# Tuning an antibody against BolA-like protein 3

The starting design is a 223-residue antibody Fv that lies across helices, strands and loops of BolA-like protein 3 from Panagrolaimidae. Every structure and outcome here is a model's prediction, not a lab measurement.

Target sequence, possibly a single domain: MGPPTTTLAEKHIVSKLKEAFKKAKIVEAEDISGGCGSMYKVRVEAPEFSGKLKVQQHKMVTDCLKEDIKNWHGIVIETKAV

Starting design: VH: QVQLQESGPGLVAPSQSLSITCTVSGFDDDIYLDNWVRQPPGKGLEWLGMIIPNGNPYYNSALKSRLSISKDNSKSQVFLKMNSLHTDDTARYYCARSVEPFLDYWGQGTTLTVSS VL: DIVLTQSPASLSASVGETVTITCRASGNIRNLLAWYQQKQGKSPQLLVYSASSLADGVPSRFSGSGSGTQYSLKINSLQPEDFGSYYCQHVYSDPYTFGGGTKLEIK

Structure prediction before any mutation:
């Protein structure tokens, strides 16, 4: 039995975030809807956030994922400037 | 500045229907969730339902048969309709908008009284 | 459905005291919990999201904690403006229910 694996949807989200935040130290995505694909938690720790308010950092993330979010019941965002 | 304002009929007789409009201004994001929450006099908050960005509504299962939530993005308006009103539906009705599921922006609420 | 049980239902305290309000969930809600403050005659306002993150503009004397099924809101050094009602809400699964509320009154 191997370690837990990331779903294709989670990998898609991580890929988009990595393209948008090329210098990011941490990029994570997790389906928090019990596998339903309707709510995700994302975590991005990146130097691109330096000098920005939290609300601005979160908007950078939602702009990246705008088309994906349209079908979700929610997104929970964690950002940190590093 | 973000502002939400509910507008509704105030007083309605039992068995009739309620229509409330939430009008939103000053909101900068083009993706968002809209929620409806009510509060009977002297009581707690009750989640009624939400509408997600693609237009699909989701309802509190206890009230689902009587509720309809819709929106008109071009007017920045969200609508709540409730049929077959009872006196127990007397409450203050709030709309709330957010990007994340935690309710950031609330209207002032509008009071509905259901009385014969 | 996830049921949130808040305690206490009401609480009297003096300015300067520290109080803790609890919210117990009937199942694991994975920190998808918010706390709201509602002053009499006003709309609710978000205080804490994701169990422990302070909303913008909320004083640092407020803090949220917990995980799994047990969550708390702590208010250090109460101020006159902190009196009112407090509600927890989960957003883990439909319906996104609220706790029954805690009324915080001045002693």
């Amino acid at each position: 039995m191997g370690p837990p694996t990331t779903t294709l949807a989670e990998k898609h989200i991580v890929s988009k975030l990595k393209e948008a935040f090329k210098k990011a130290k941490i990029v994570e995505a997790e389906d928090i809807s019990g596998g339903c694909g309707s709510m995700y938690k994302v975590r991005v720790e990146a130097p691109e956030f330096s000098g920005k308010l939290k609300v601005q950092q979160h908007k950078m993330v939602t702009d990246c994922l705008k088309e994906d979010i349209k079908n979700w019941h929610g997104i929970v965002i964690e950002t940190k400037a590093v | 500045q973000v502002q939400l304002q509910e507008s509704g009929p105030g007083l309605v007789a039992p068995s009739q229907s309620l229509s409330i409009t939430c009008t939103v201004s000053g909101f900068d994001d083009d993706i968002y969730l809209d929620n409806w929450v009510r509060q009977p006099p002297g009581k707690g908050l009750e989640w009624l339902g939400m509408i997600i960005p693609n237009g699909n509504p989701y309802y509190n299962s206890a009230l689902k048969s009587r509720l309809s939530i819709s929106k008109d993005n071009s007017k920045s308006q969200v609508f709540l309709k409730m049929n077959s009103l009872h006196t127990d539906d007397t409450a203050r009705y709030y709309c709330a908008r957010s990007v994340e599921p935690f309710l950031d922006y609330w209207g002032q609420g509008t009071t509905l009284t259901v009385s014969s | 459905d996830i049921v949130l049980t808040q305690s206490p239902a009401s609480l009297s305290a003096s300015v300067g005291e520290t109080v803790t309000i609890t919210c117990r969930a009937s199942g694991n809600i994975r920190n998808l919990l918010a706390w709201y403050q509602q002053k009499q005659g006003k709309s609710p306002q978000l205080l804490v999201y994701s169990a422990s993150s302070l909303a913008d503009g909320v004083p640092s004397r407020f803090s949220g904690s917990g995980s799994g099924t047990q969550y708390s809101l702590k208010i250090n050094s109460l101020q006159p403006e902190d009196f009112g009602s407090y509600y927890c809400q989960h957003v883990y699964s439909d319906p996104y229910t609220f706790g029954g509320g805690t009324k915080l009154e001045i002693k």

Numbering runs sequentially along each chain. Binder residues are marked HC (heavy chain) or LC (light chain), and unmarked residues are the target's.

The heavy chain makes most of the contacts. Its CDR-H1 loop rests on the target's helical surface, CDR-H2 gathers around K70, N71 and H73, and CDR-H3 reaches the strand residues M39, V76 and I77. The light chain meets E30 and I32.

## M to T at HC position 50

HC M50 packs against the target's H73. Does threonine here damage predicted binding? It doesn't; binding improves, and this becomes the running best.

HC T50 makes no steady contact, but HC Y58 now hydrogen-bonds to the backbone of H73 rather than its side chain. The smaller residue may give the histidine room to settle.

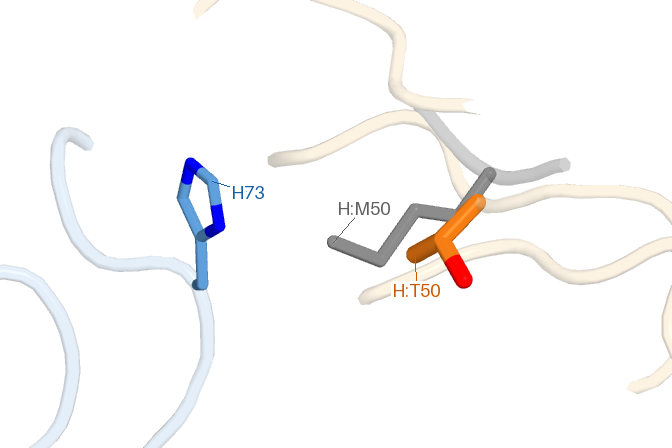
M to T at HC position 50 beside H73, with the old side chain gray, the new one orange and the target blue. In every panel, a dashed line is a polar contact in that particular model; a bond that most other predictions lack is treated as absent in the text.

## D to E at HC position 30

HC D30 forms a salt bridge with K70. How does glutamate compare with the running best in predicted affinity? It falls short and is dropped.

The longer side chain pairs with K66 instead, while HC I31 loses T62 and HC Y58 returns to the side chain of H73. Reach seems to matter as well as charge.

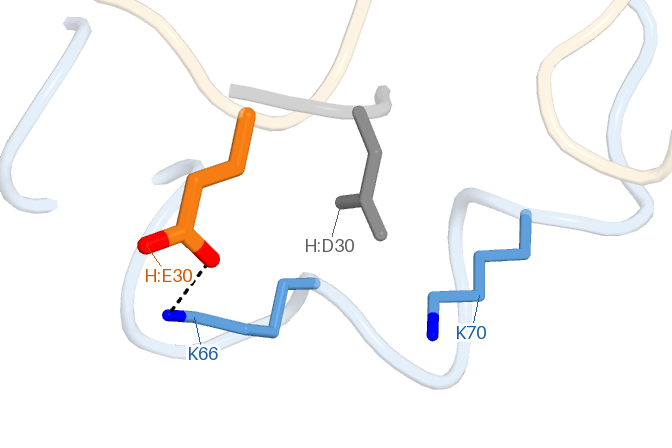
D to E at HC position 30, with the target's K66 and K70.

## D to Y at LC position 56

LC D56 only grazes V55. What does tyrosine do to modelled binding? It strengthens it, and the change is kept.

The ring has no steady partner in this structure, though HC E100 gains a hydrogen bond to H58. The contacts offer no direct explanation.

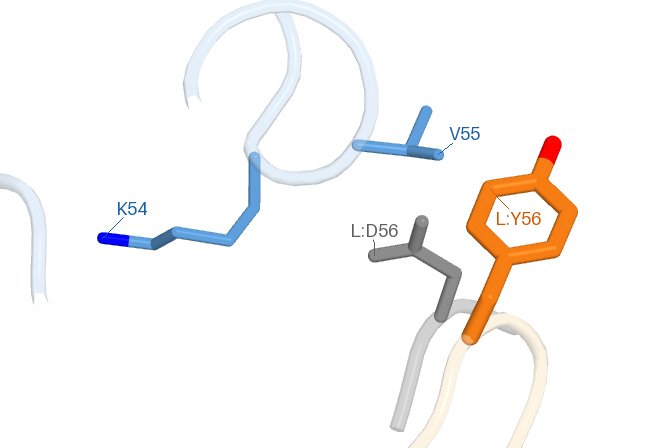
D to Y at LC position 56, with the target's K54 and V55.

## P to D at HC position 53 and Y to D at HC position 58

HC P53 leans on K70, and HC Y58 both packs and hydrogen-bonds with H73. How would two aspartates change predicted engagement? They weaken it greatly and are discarded.

No reliable pose emerges. Losing proline's rigidity, losing the ring or crowding in charge could each be responsible.

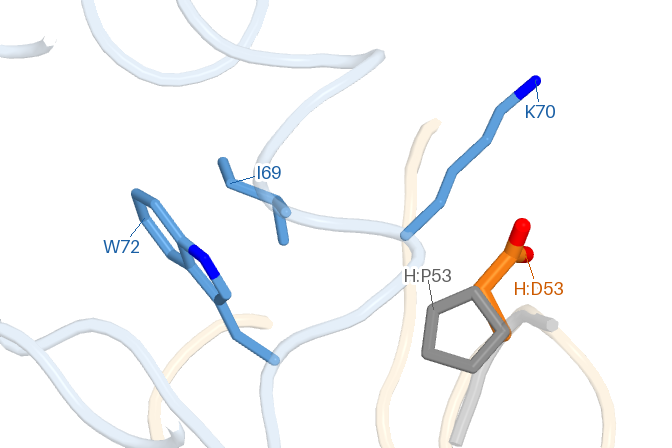
P to D at HC position 53, with the target's I69, K70 and W72.

## Y to L at HC position 58 and Y to G at LC position 96

HC Y58 holds H73, while LC Y96 brushes M39. Does replacing them with leucine and glycine hurt modelled binding? It doesn't; binding is stable, and the running best stays.

HC L58 still packs on H73 without the hydrogen bond, and LC G96 has no steady contact. LC Y92 and LC S93 pick up I32, which may offset the losses.

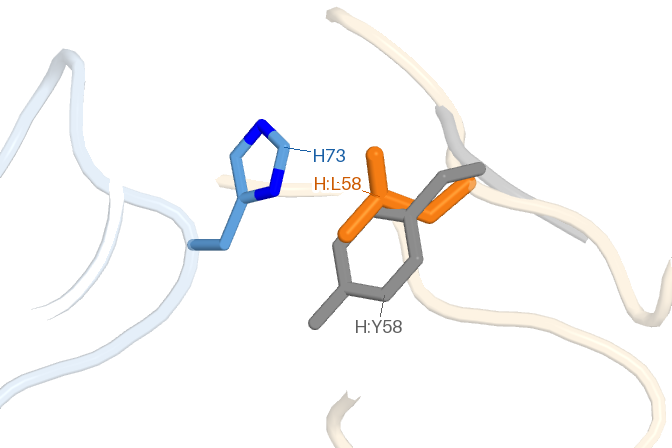
Y to L at HC position 58, with the target's H73.

## Y to R at LC position 92

LC Y92 has no steady target contact in the running best. Where does arginine stand in predicted affinity? It matches the running best closely and is not adopted.

LC R92 hydrogen-bonds to the backbone of I32, but HC E100 lets go of H58, perhaps an even trade.

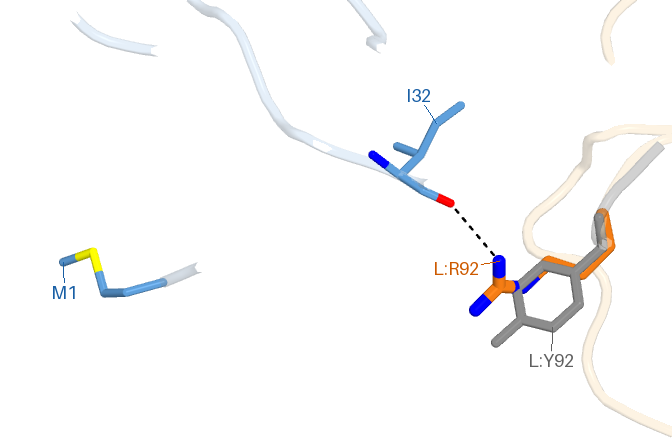
Y to R at LC position 92, with the target's M1 and I32.

## T to M at HC position 50

HC T50 sits clear of the target. What does restoring methionine do to computed binding? It weakens it, so threonine stays.

Methionine packs on H73 again, HC Y58 switches from that residue's backbone to its side chain, and HC E100 loses H58. This supports the idea that the histidine needs room.

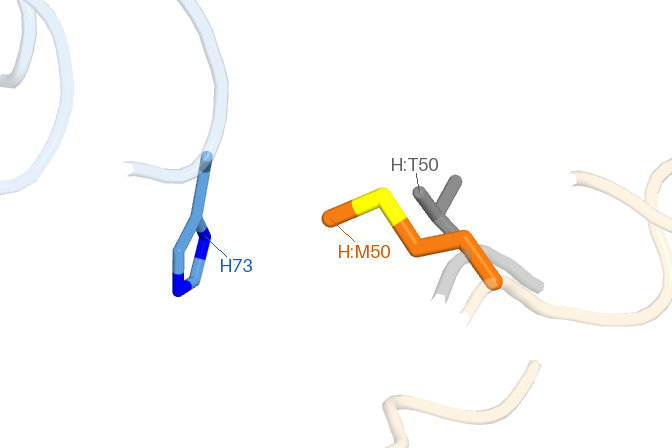
T to M at HC position 50, with the target's H73.

## E to R at HC position 100

HC E100 hydrogen-bonds to H58 and packs on V76 and I77. How would arginine change modelled engagement? It weakens it sharply and is rejected.

The variant cannot be placed with confidence. A long, positive side chain probably suits this spot poorly, with lysines on the nearby target helix.

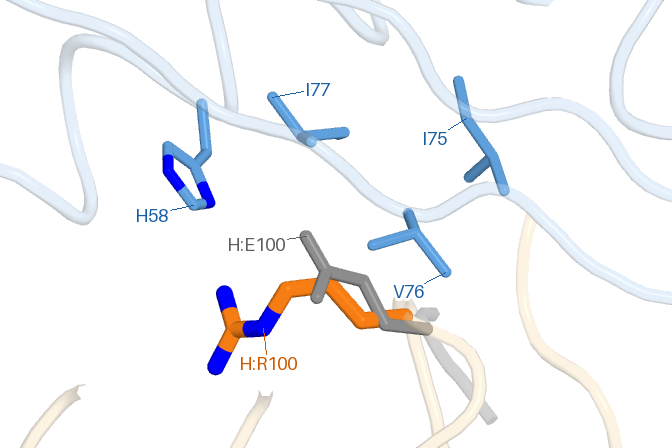
E to R at HC position 100, laid onto the earlier pose, with the target's H58, I75, V76 and I77.

## I to Q at HC position 31

HC I31 nestles among T62, K66, I69 and K70. Does glutamine damage predicted binding? It does, severely, and isoleucine remains.

The model finds no dependable pose. The target's I69 and the carbon stems of its lysines likely form a greasy patch that a polar amide fits badly.

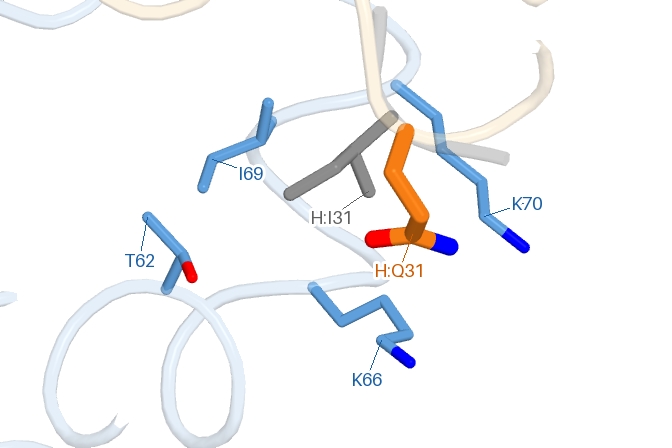
I to Q at HC position 31, laid onto the earlier pose, with the target's T62, K66, I69 and K70.

## E to Q at HC position 100 and R to D at LC position 30

HC E100 contacts H58, V76 and I77, and LC R30 forms a salt bridge with the target's E30. How does the variant with glutamine and aspartate compare in predicted affinity? It outperforms the running best and replaces it.

HC Q100 packs on I77 and hydrogen-bonds to its backbone, while LC D30 has no steady partner. A neutral amide may sit more comfortably against the strand than a charge, but neither change is tested alone.

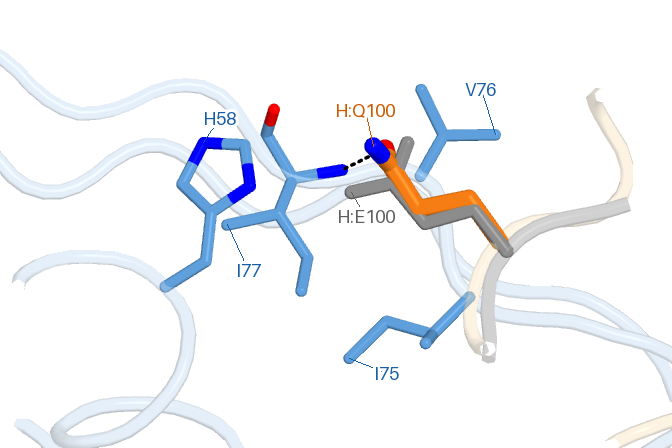
E to Q at HC position 100, with the target's H58, I75, V76 and I77.

## P to Y at HC position 101

HC P101 rests on V76. What does tyrosine do to modelled binding? It weakens it drastically and is set aside.

No convincing pose remains. Proline probably shapes CDR-H3, and the large ring may also lack room.

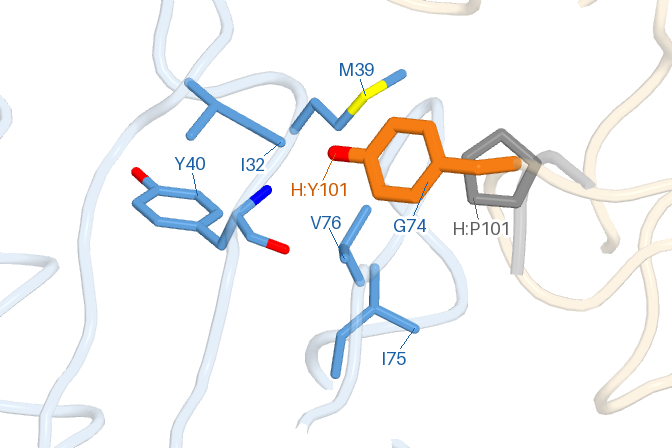
P to Y at HC position 101, laid onto the earlier pose, with the target's I32, M39, Y40, G74, I75 and V76.

## I to F at HC position 31

HC I31 touches T62, K66, I69 and K70. How would phenylalanine change predicted engagement? It weakens it, and the running best stands.

The ring keeps T62, K66 and I69 but misses K70, and HC D29 loses a salt bridge with K66. Since glutamine fares far worse than isoleucine too, the patch appears to want both hydrophobicity and a compact shape.

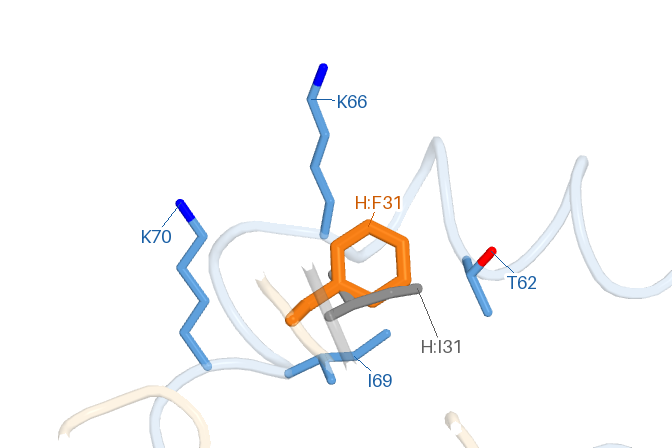
I to F at HC position 31, with the target's T62, K66, I69 and K70.

## Y to F at LC position 56

In the current running best, LC Y56 packs on V55. Does phenylalanine harm computed binding? It doesn't; binding holds level, and tyrosine is retained.

LC F56 packs on V55 too, suggesting that the hydroxyl adds little.

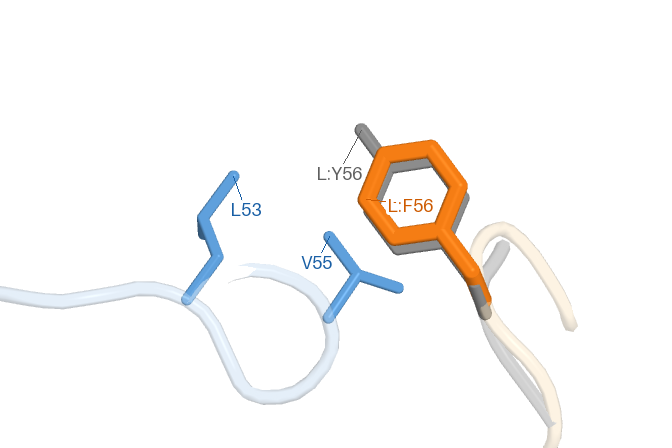
Y to F at LC position 56, with the target's L53 and V55.

## T to M at HC position 50 and Y to D at LC position 56

HC T50 makes no steady contact, and LC Y56 lies against V55. How does restoring both starting residues compare with the running best? Predicted affinity falls short, so neither is kept.

HC M50 meets H73, HC Y58 again loses its backbone hydrogen bond, and LC D56 merely skims K54 and V55. Both residues were less favorable in earlier trials, though their shares here cannot be separated.

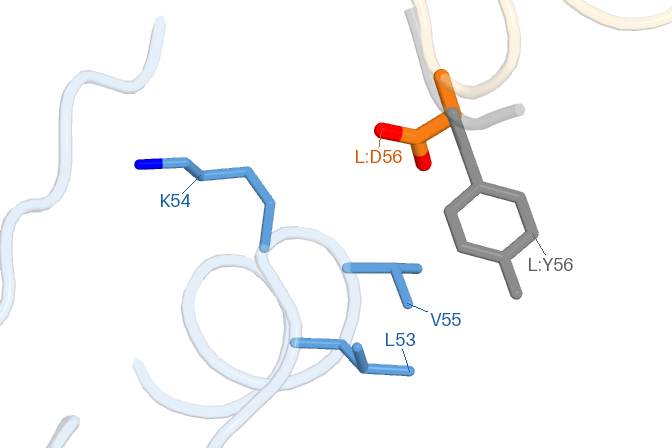
Y to D at LC position 56, with the target's L53, K54 and V55.

## Y to F at LC position 96

LC Y96 makes only glancing contact with M39. What does phenylalanine do to predicted binding? Nothing notable, and the running best is unchanged.

LC F96 has no steady contact, as fits a position on the fringe of the interface.

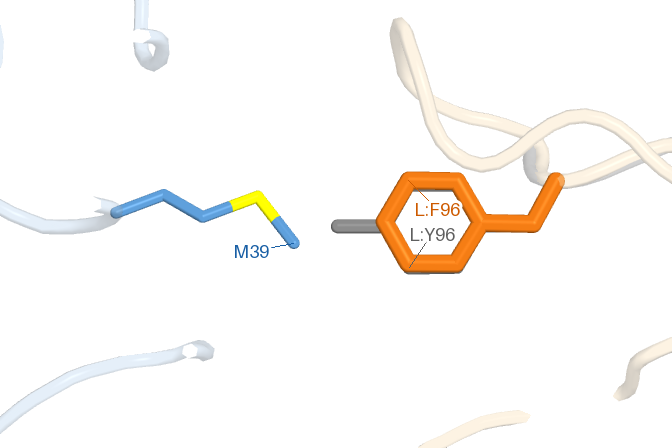
Y to F at LC position 96, with the target's M39.

## The final design

The best design overall carries M to T at HC position 50, E to Q at HC position 100, R to D at LC position 30 and D to Y at LC position 56. Its interface is confidently modelled, and its predicted binding is far better than the starting design's.

Final design: VH: QVQLQESGPGLVAPSQSLSITCTVSGFDDDIYLDNWVRQPPGKGLEWLGTIIPNGNPYYNSALKSRLSISKDNSKSQVFLKMNSLHTDDTARYYCARSVQPFLDYWGQGTTLTVSS VL: DIVLTQSPASLSASVGETVTITCRASGNIDNLLAWYQQKQGKSPQLLVYSASSLAYGVPSRFSGSGSGTQYSLKINSLQPEDFGSYYCQHVYSDPYTFGGGTKLEIK

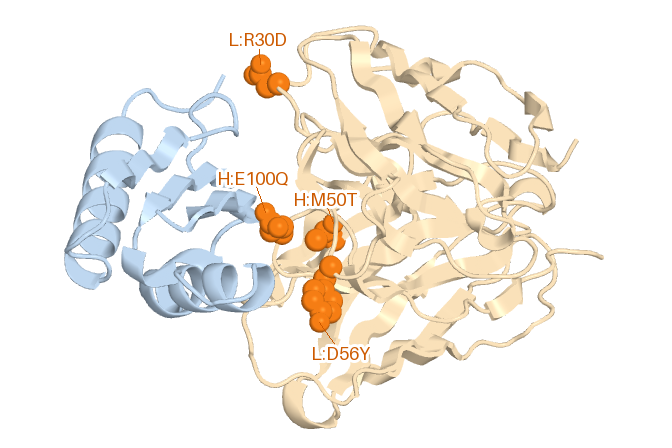
The final complex, with the target pale blue, the binder pale orange and the changed side chains as orange spheres.

## What this target wants

On the helical surface, the predictions favor a compact hydrophobe at HC position 31, beside short acids at HC positions 29 and 30 that meet K59, K66 and K70. Around H73, they favor small threonine at HC position 50 and a packing side chain at HC position 58, with HC P53 left against K70.

Along the strand, the favored design has HC P101 and HC F102 on V76 and neutral HC Q100 on I77, although that glutamine is only tested alongside LC D30. An aromatic ring at LC position 56 suits V55, while LC positions 92 and 96 look tolerant.

The predictions argue against glutamate at HC position 30, glutamine or phenylalanine at 31, methionine at 50, paired aspartates at 53 and 58, arginine at 100 and tyrosine at 101.